Mutating a minibinder against a putative diguanylate cyclase from Thermosipho

The target was a putative diguanylate cyclase from Thermosipho, and the sequence used may be a single domain of the protein.

Target sequence: MEYLLNLFNGNWVDEITRLPNKDFFENIYPLLKKSNTTFYLIYLDLKFESEEQSEINFVIARIASIIKHSVRIPKDFICRSSEKGFVIILHGVNEIIAKQISSRIKESLDYLLLNYGNKNIKIETDIKIEALGGAPSE

The site combined a hydrophobic surface with several basic residues. Nonpolar side chains came from the target's N-terminal stretch (M1, L4, L5), from loops (W12, V13, P20, I73, P74), from a helix (F24) and from a strand (F77, I78). The target's R18, K68 and K75 supplied positive charge, E2 a negative charge and H69 a polar ring.

The starting design was a helical minibinder of 86 residues: SEEEELKREVEEKIRELKKKFGGAGMVIQQAYDYVLDLGKSEEQRINILKRFKELLKELMEIEDVEKALEKLEKFVERIKREAAEQ

It met the target mainly through helices 2 and 4, with a salt bridge from helix 1. A script chose the mutations, and each round applied them to the best design so far, called the reference. All structures and outcomes were computed, so every statement about binding reflects a prediction for the interface and not a measurement.

In round 1, G23V+M26L, compared with the starting reference, was predicted to reduce affinity greatly. Both positions lay early in binder helix 2. G23 had made a backbone-to-backbone hydrogen bond with target L4, and M26 had rested against target W12, V13, P20 and F24. The variant could not be placed on the target with confidence, so its contacts were unknown. Branched side chains may have fitted poorly where a glycine and a flexible methionine had been, but the two effects could not be separated. The reference stayed.

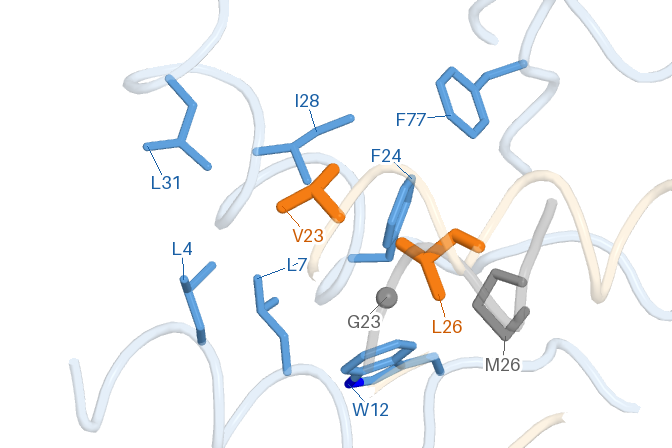
Binder G23V+M26L near target L4, L7, W12, F24 and F77, with old side chains in gray, new ones in orange and target residues in blue. The close-ups each come from a single predicted structure, whose polar contacts are dashed; some don't hold up in repeat predictions, and the text doesn't count them.

In round 2, when L69Q was introduced into the reference, predicted binding was essentially unchanged. The leucine, in binder helix 4, had leaned on target M1, and the glutamine did the same. Binder A24 and V65 also came into contact with target M1, and A31 with target P74, while E66 stopped resting against target E2. Glutamine's methylene groups may have been enough for this contact at the end of the target chain. The mutation was not kept.

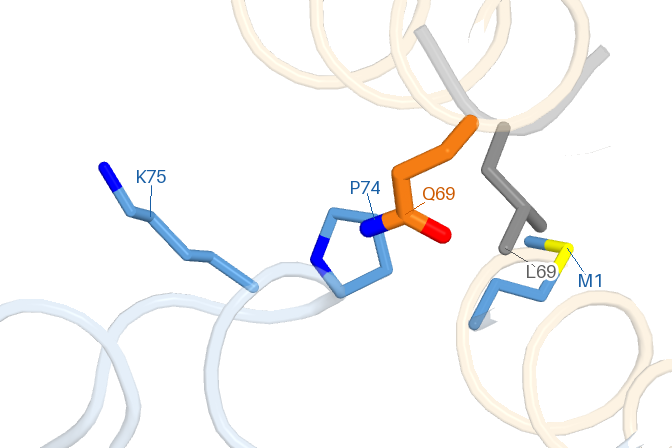
Binder L69Q with target M1, P74 and K75.

In round 3, F21L+L72F left the design a much weaker binder in the prediction. F21, in binder helix 1, had only grazed target L4 and L5, and the leucine grazed L4 alone. In helix 4, L72 had sat against target P74, whereas the phenylalanine found no consistent partner. Binder V27 and A31 met that proline instead, but A24 left target L4 and Q29 lost its hydrogen bond to the backbone of target R18. The rigid ring may have matched the proline less well than leucine did, although F21L could have contributed as much. Neither was kept.

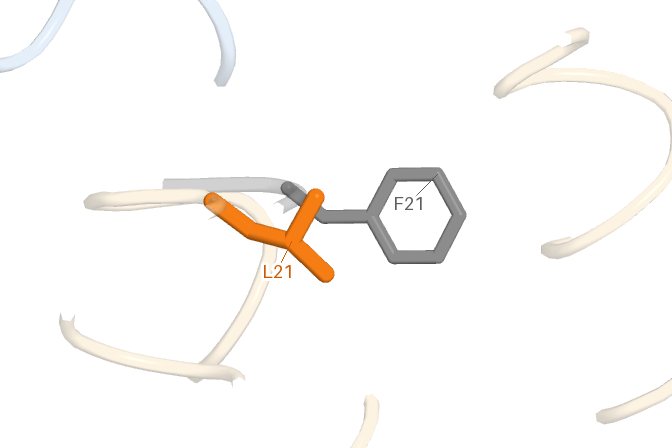
Binder F21L, with no target residue close enough to be drawn.

In round 4, V65A+E66M was predicted to lower affinity relative to the reference. V65, in binder helix 4, had covered target L5, which the shorter alanine hardly reached. E66 had hydrogen-bonded to the backbone of target M1 and E2, despite lying near the negative charge of E2. Methionine removed that repulsion and lay against target M1, E2 and L5, but the hydrogen bonds were gone, as was the contact of binder A24 with target L4. The new nonpolar contact apparently did not repay these losses, and the pair was dropped.

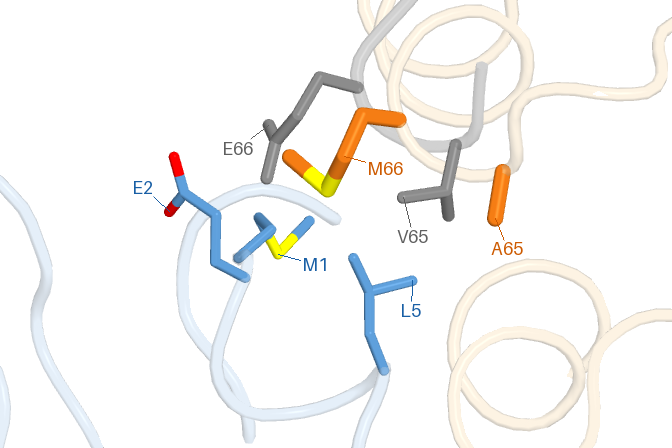
Binder V65A+E66M beside target M1, E2 and L5.

In round 5, when G22A+Y34K was introduced, modelled binding was severely weakened. G22, in the binder loop before helix 2, had brushed target L4 and L5. Y34, further along helix 2, had lain against target K68, H69 and I73. No reliable complex emerged for the variant. A lysine would exchange a broad aromatic surface for a positive charge beside target K68, and an alanine would restrict the turn that glycine allowed. Either was a plausible cause, and the reference stood.

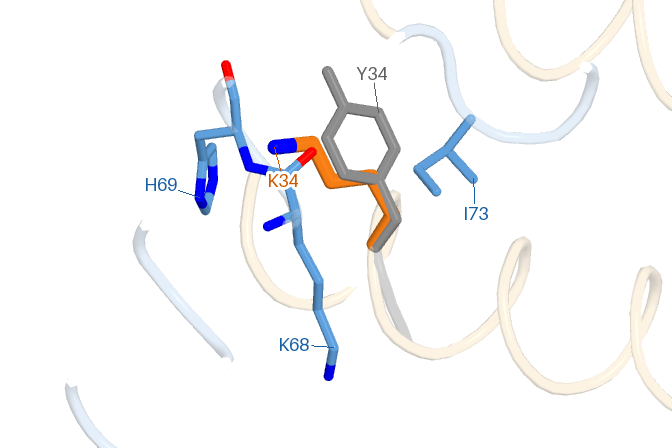
Binder Y34K, laid onto the earlier design's pose, with target K68, H69 and I73.

In round 6, E11W+G23I left the design a weaker predicted binder. E11, in binder helix 1, had formed a salt bridge with target R18, and the tryptophan made no lasting contact in its place. At binder position 23, the backbone hydrogen bond with target L4 gave way to isoleucine contacts with target F8, F24 and I28. Binder A24 also lost target L4, and Q29 lost its bond to the backbone of target R18. A branched residue could thus be accommodated at 23, but the added hydrophobic contact seemed not to offset the polar interactions lost across the pair. Both were discarded.

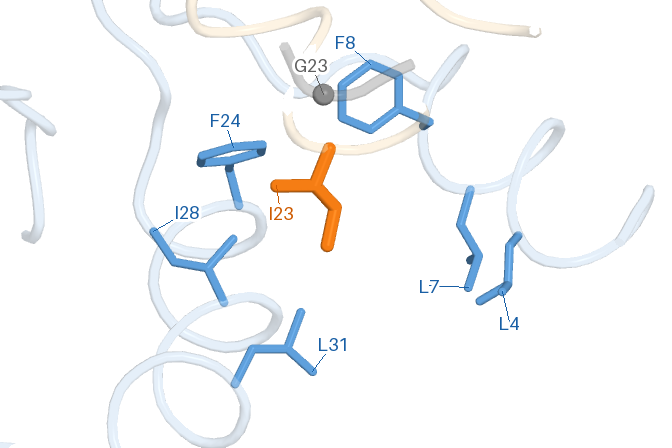
Binder G23I among target L4, L7, F8, F24, I28 and L31.

In round 7, F21Y+E66F, set against the reference, was predicted to reduce affinity sharply. Binder F21 had been at the fringe of target L4 and L5, and E66 had bonded to the backbone of target M1 and E2. The variant had no trustworthy placement. A phenylalanine side chain cannot make those hydrogen bonds, and tyrosine added a hydroxyl to a nonpolar ring in helix 1, but this round could not show which mattered. Neither was carried forward.

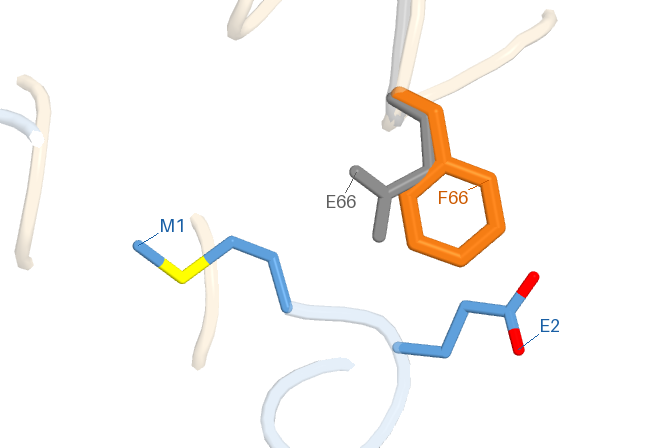
Binder E66F, laid onto the earlier design's pose, with target M1 and E2.

In round 8, when F21Y+E73D was introduced, computed binding was weakened. The tyrosine only skimmed target L4. E73, in binder helix 4, had stretched along target P74 and K75; the shorter aspartate left the proline but stayed against K75 and formed a salt bridge with it. Binder Q30 exchanged target I73 for P20, and E66 no longer rested on target E2. The new charge pair was not enough to make the combination favorable, and the loss could not be assigned to one mutation. The reference was retained.

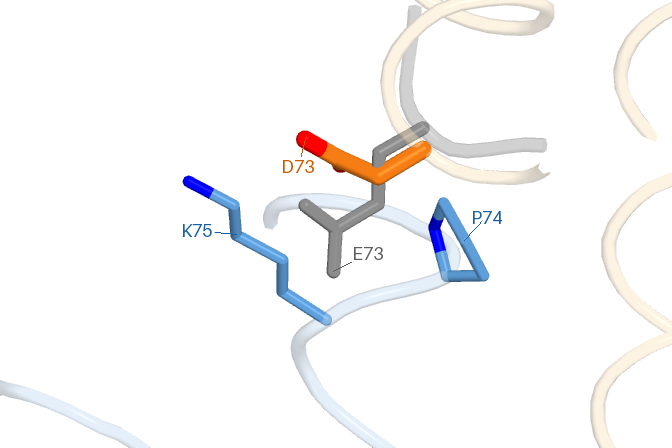
Binder E73D next to target P74 and K75.

In round 9, G22M+M26W left the design a far weaker binder by prediction. The binder's loop glycine had lightly touched target L4 and L5, and M26 had occupied the patch formed by target W12, V13, P20 and F24. With both enlarged, no dependable binding arrangement was found. Crowding at the patch, a less pliable loop, or both could have been responsible. The pair was dropped.

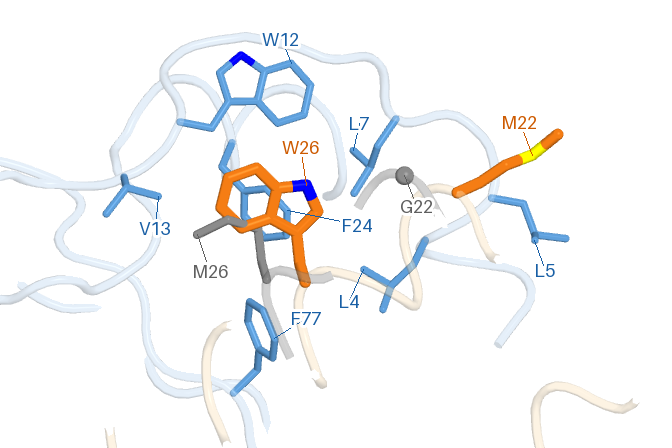
Binder G22M+M26W near target L4, L5, W12, V13 and F24.

In round 10, Q30D was predicted to preserve the affinity of the reference. Q30, in binder helix 2, had contacted target I73 and F77 and hydrogen-bonded to the backbone of target I78. Aspartate, which is shorter and lacks the amide donor, gave these up and settled against target P20. Binder V27 and A31 meanwhile closed onto target P74, which may have compensated. With no net gain, the glutamine remained.

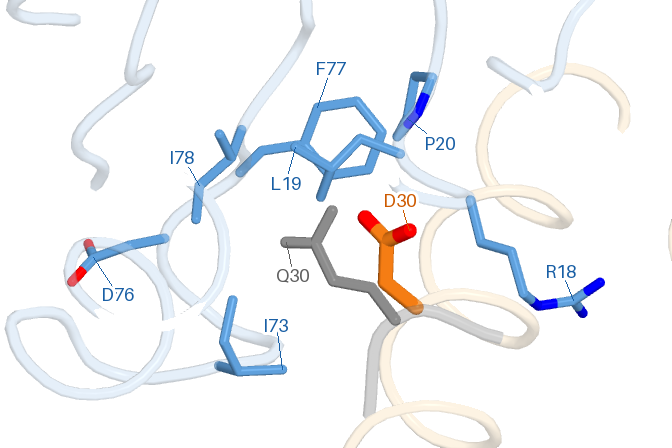
Binder Q30D with target R18, P20, I73, F77 and I78.

In round 11, when F21Y was introduced alone, predicted binding was greatly weakened. The complex could no longer be modelled with confidence, and the faint contacts of binder F21 with target L4 and L5 did not explain why. The hydroxyl might have disturbed the binder's own packing near the end of helix 1. That inference was uncertain, because the same mutation together with E73D had kept a bound pose and cost less in round 8. The phenylalanine stayed.

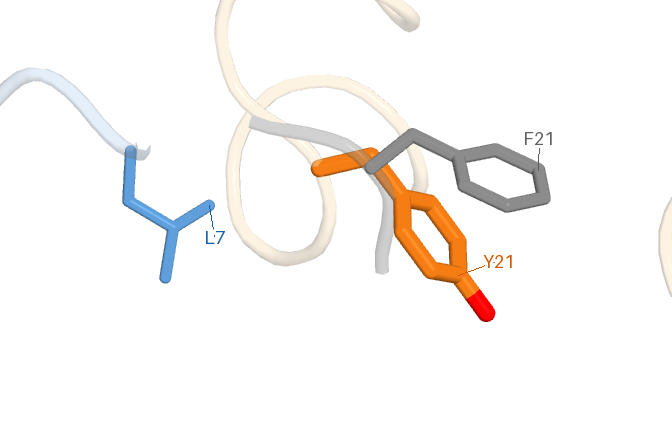
Binder F21Y near target L7.

In round 12, V27I+K80R made the design a stronger predicted binder. V27, in binder helix 2, had scarcely reached target M1, L4 and P74. Isoleucine, one carbon larger, fitted against target M1, L4 and F77. In helix 4, K80 had had no stable partner, whereas arginine hydrogen-bonded to the backbone of target I73. Binder E66 ceased to lean on target E2. Filling a small hydrophobic gap and reaching an exposed backbone with a guanidinium group were both reasonable explanations, though neither was tested alone. This variant became the reference.

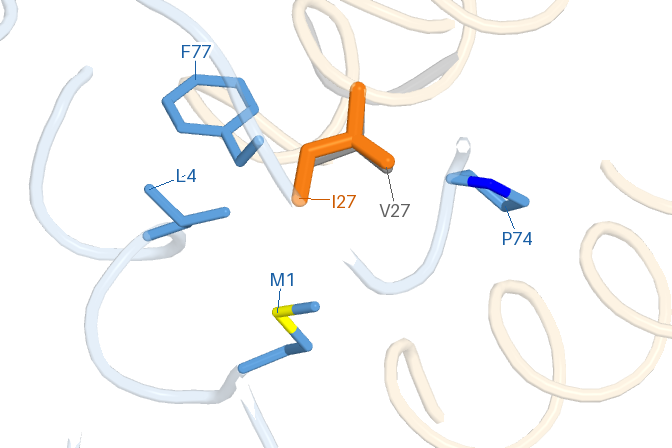
Binder V27I with target M1, L4, P74 and F77.

In round 13, A24Q+M26H, compared with the new reference, was predicted to reduce affinity by a large margin. In binder helix 2, A24 had sat against target L4, and M26 against target W12, V13, P20 and F24. The variant's position on the target was too uncertain to read contacts from. Both mutations put polar groups at positions that had faced hydrophobic surface, where burial without hydrogen-bond partners would probably be costly. They were not kept.

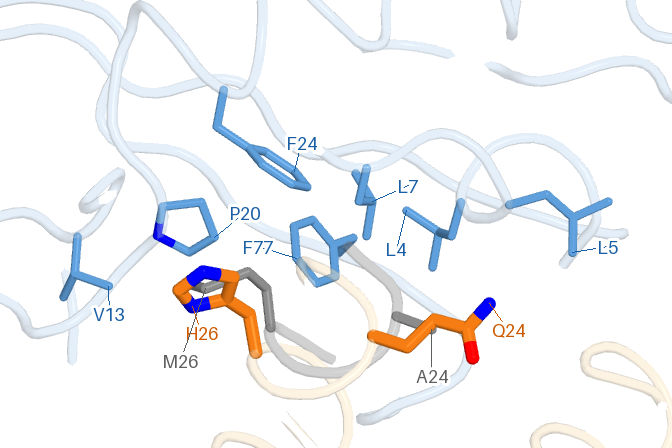
Binder A24Q+M26H near target L4, L5, V13, P20 and F24.

In round 14, when M26A was introduced, modelled binding improved. The alanine lost target V13 but still met W12, P20 and F24. Its neighbors in binder helix 2 gained contacts: I27 with target F24, Q29 with target R18 and Q30 with target P20. In exchange, binder G23 and E66 lost their hydrogen bonds to the backbone of target L4 and M1, respectively, and D33 stopped lying against target R18 while keeping its salt bridge. The smaller side chain seemed to let the helix seat more closely on the hydrophobic patch. M26A joined the reference.

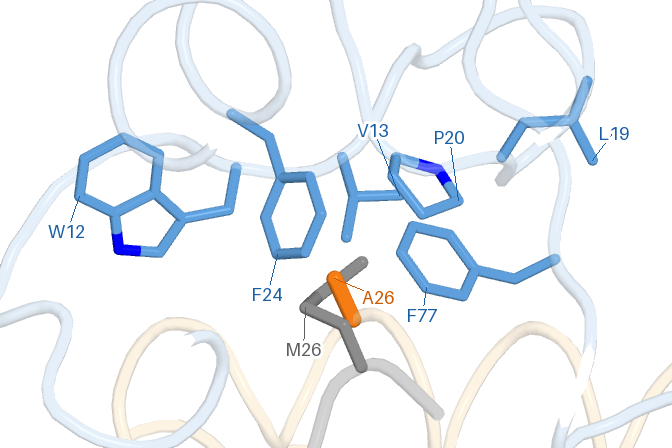
Binder M26A among target W12, V13, L19, P20, F24 and F77.

In round 15, K18R+A31S left the design a stronger binder in the prediction. Binder K18, in helix 1, had only brushed target V13, and the arginine lay properly against it, perhaps covering surface that the methionine at 26 had vacated. In helix 2, serine at 31 remained as marginal to target I73 and P74 as alanine had been. Binder E66 also gained contact with target L5, and R80 with target R72. The direct change was clearer at position 18, but the credit belonged to the pair, and both entered the reference.

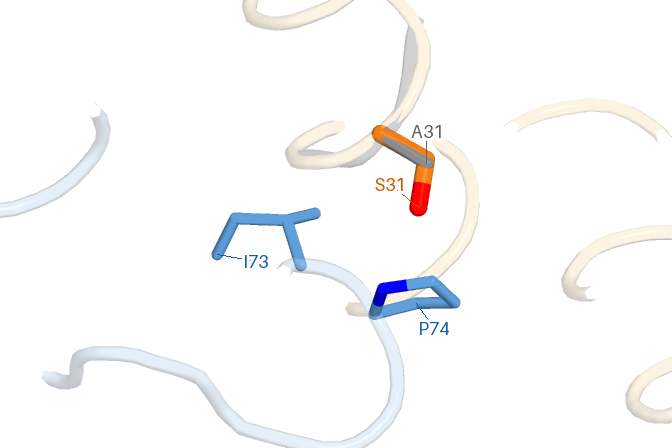
Binder A31S beside target I73 and P74.

In round 16, A26Y was predicted to reduce affinity compared with that reference. The tyrosine contacted target W12, V13 and F24 but no longer P20. Backbone hydrogen bonds rearranged nearby: binder G23 traded one that it had by then formed with target L7 for bonds with target L4 and N6, and A24 also bonded to target L4. In helix 1, binder E11 lost its salt bridge with target R18, and binder R18 lost target V13. The large ring probably displaced its neighbors, consistent with limited room at this position. Alanine was retained.

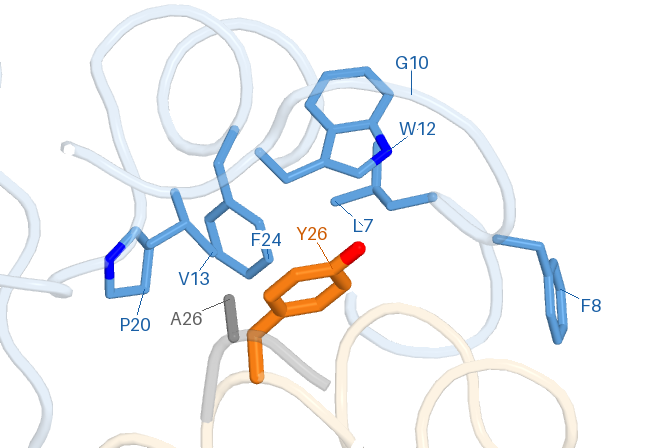
Binder A26Y with target L7, W12, V13, P20 and F24.

In round 17, when E11D+E73D was introduced, computed binding stayed about the same. Binder D11 kept the salt bridge from helix 1 to target R18. In helix 4, D73 lay against target P74 and K75 and paired with the lysine's charge, as E73 did in this reference. Shortening both acids appeared tolerable while their partners stayed within reach. The reference was left as it was.

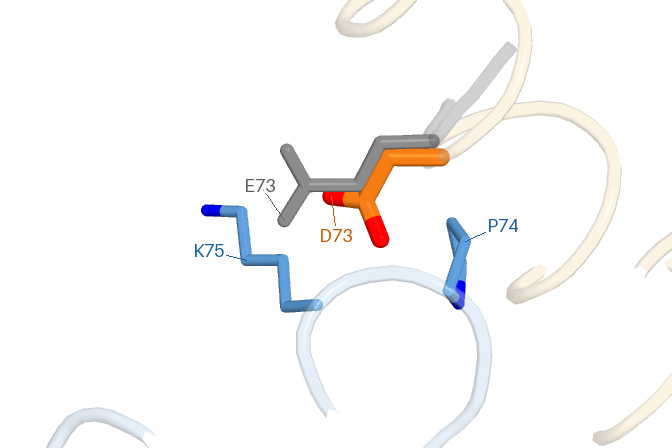
Binder E73D with target P74 and K75.

The best design overall came from round 15. It carried K18R+M26A+V27I+A31S+K80R, had a confidently modelled interface, and was predicted to bind far better than the starting design.

Final sequence: SEEEELKREVEEKIRELRKKFGGAGAIIQQSYDYVLDLGKSEEQRINILKRFKELLKELMEIEDVEKALEKLEKFVERIRREAAEQ

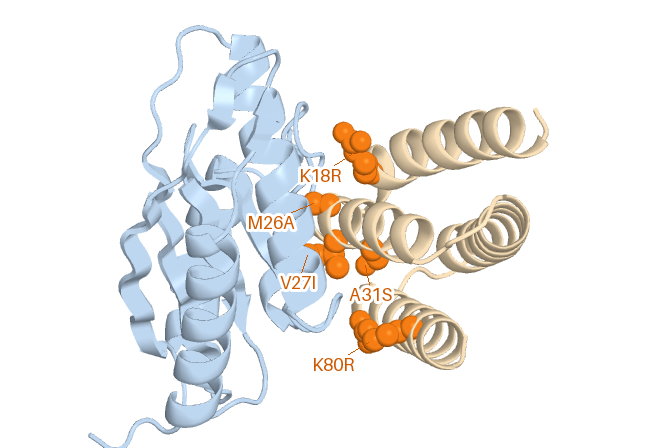
The whole final complex, with the target in pale blue, the binder in pale orange and the side chains that differ from the start as orange spheres.

The predictions favored a binder whose helix 2 fitted closely onto the target's hydrophobic surface. That meant a small residue at binder position 26, facing target W12, P20 and F24, and an aliphatic one at 27, where isoleucine reached target L4, F24 and F77. Only M26A was shown to improve predicted binding by itself, since the other gains came in pairs. Further along, binder Q30 bonded to the backbone of target I78, although aspartate had been tolerated there, Y34 laid its ring against target K68, H69 and I73, and D37 hydrogen-bonded to target H69. In helix 4, the nonpolar V65, L72 and V76 covered target L5 and P74, while position 69 accepted leucine or glutamine.

Around this core, the favored design answered the target's positive charges with acids: binder E11 and D33 with target R18, E73 with target K75, and E77 with target R72. Binder arginines at 18 and 80 extended to target V13 and the backbone of target I73. The predictions disfavored tyrosine at binder positions 21 and 26. With less certainty about the individual cause, they also disfavored pairs that replaced the glycines at 22 or 23, put polar groups at 24 and 26, or gave up Y34, L72 or the acids at 11 and 66.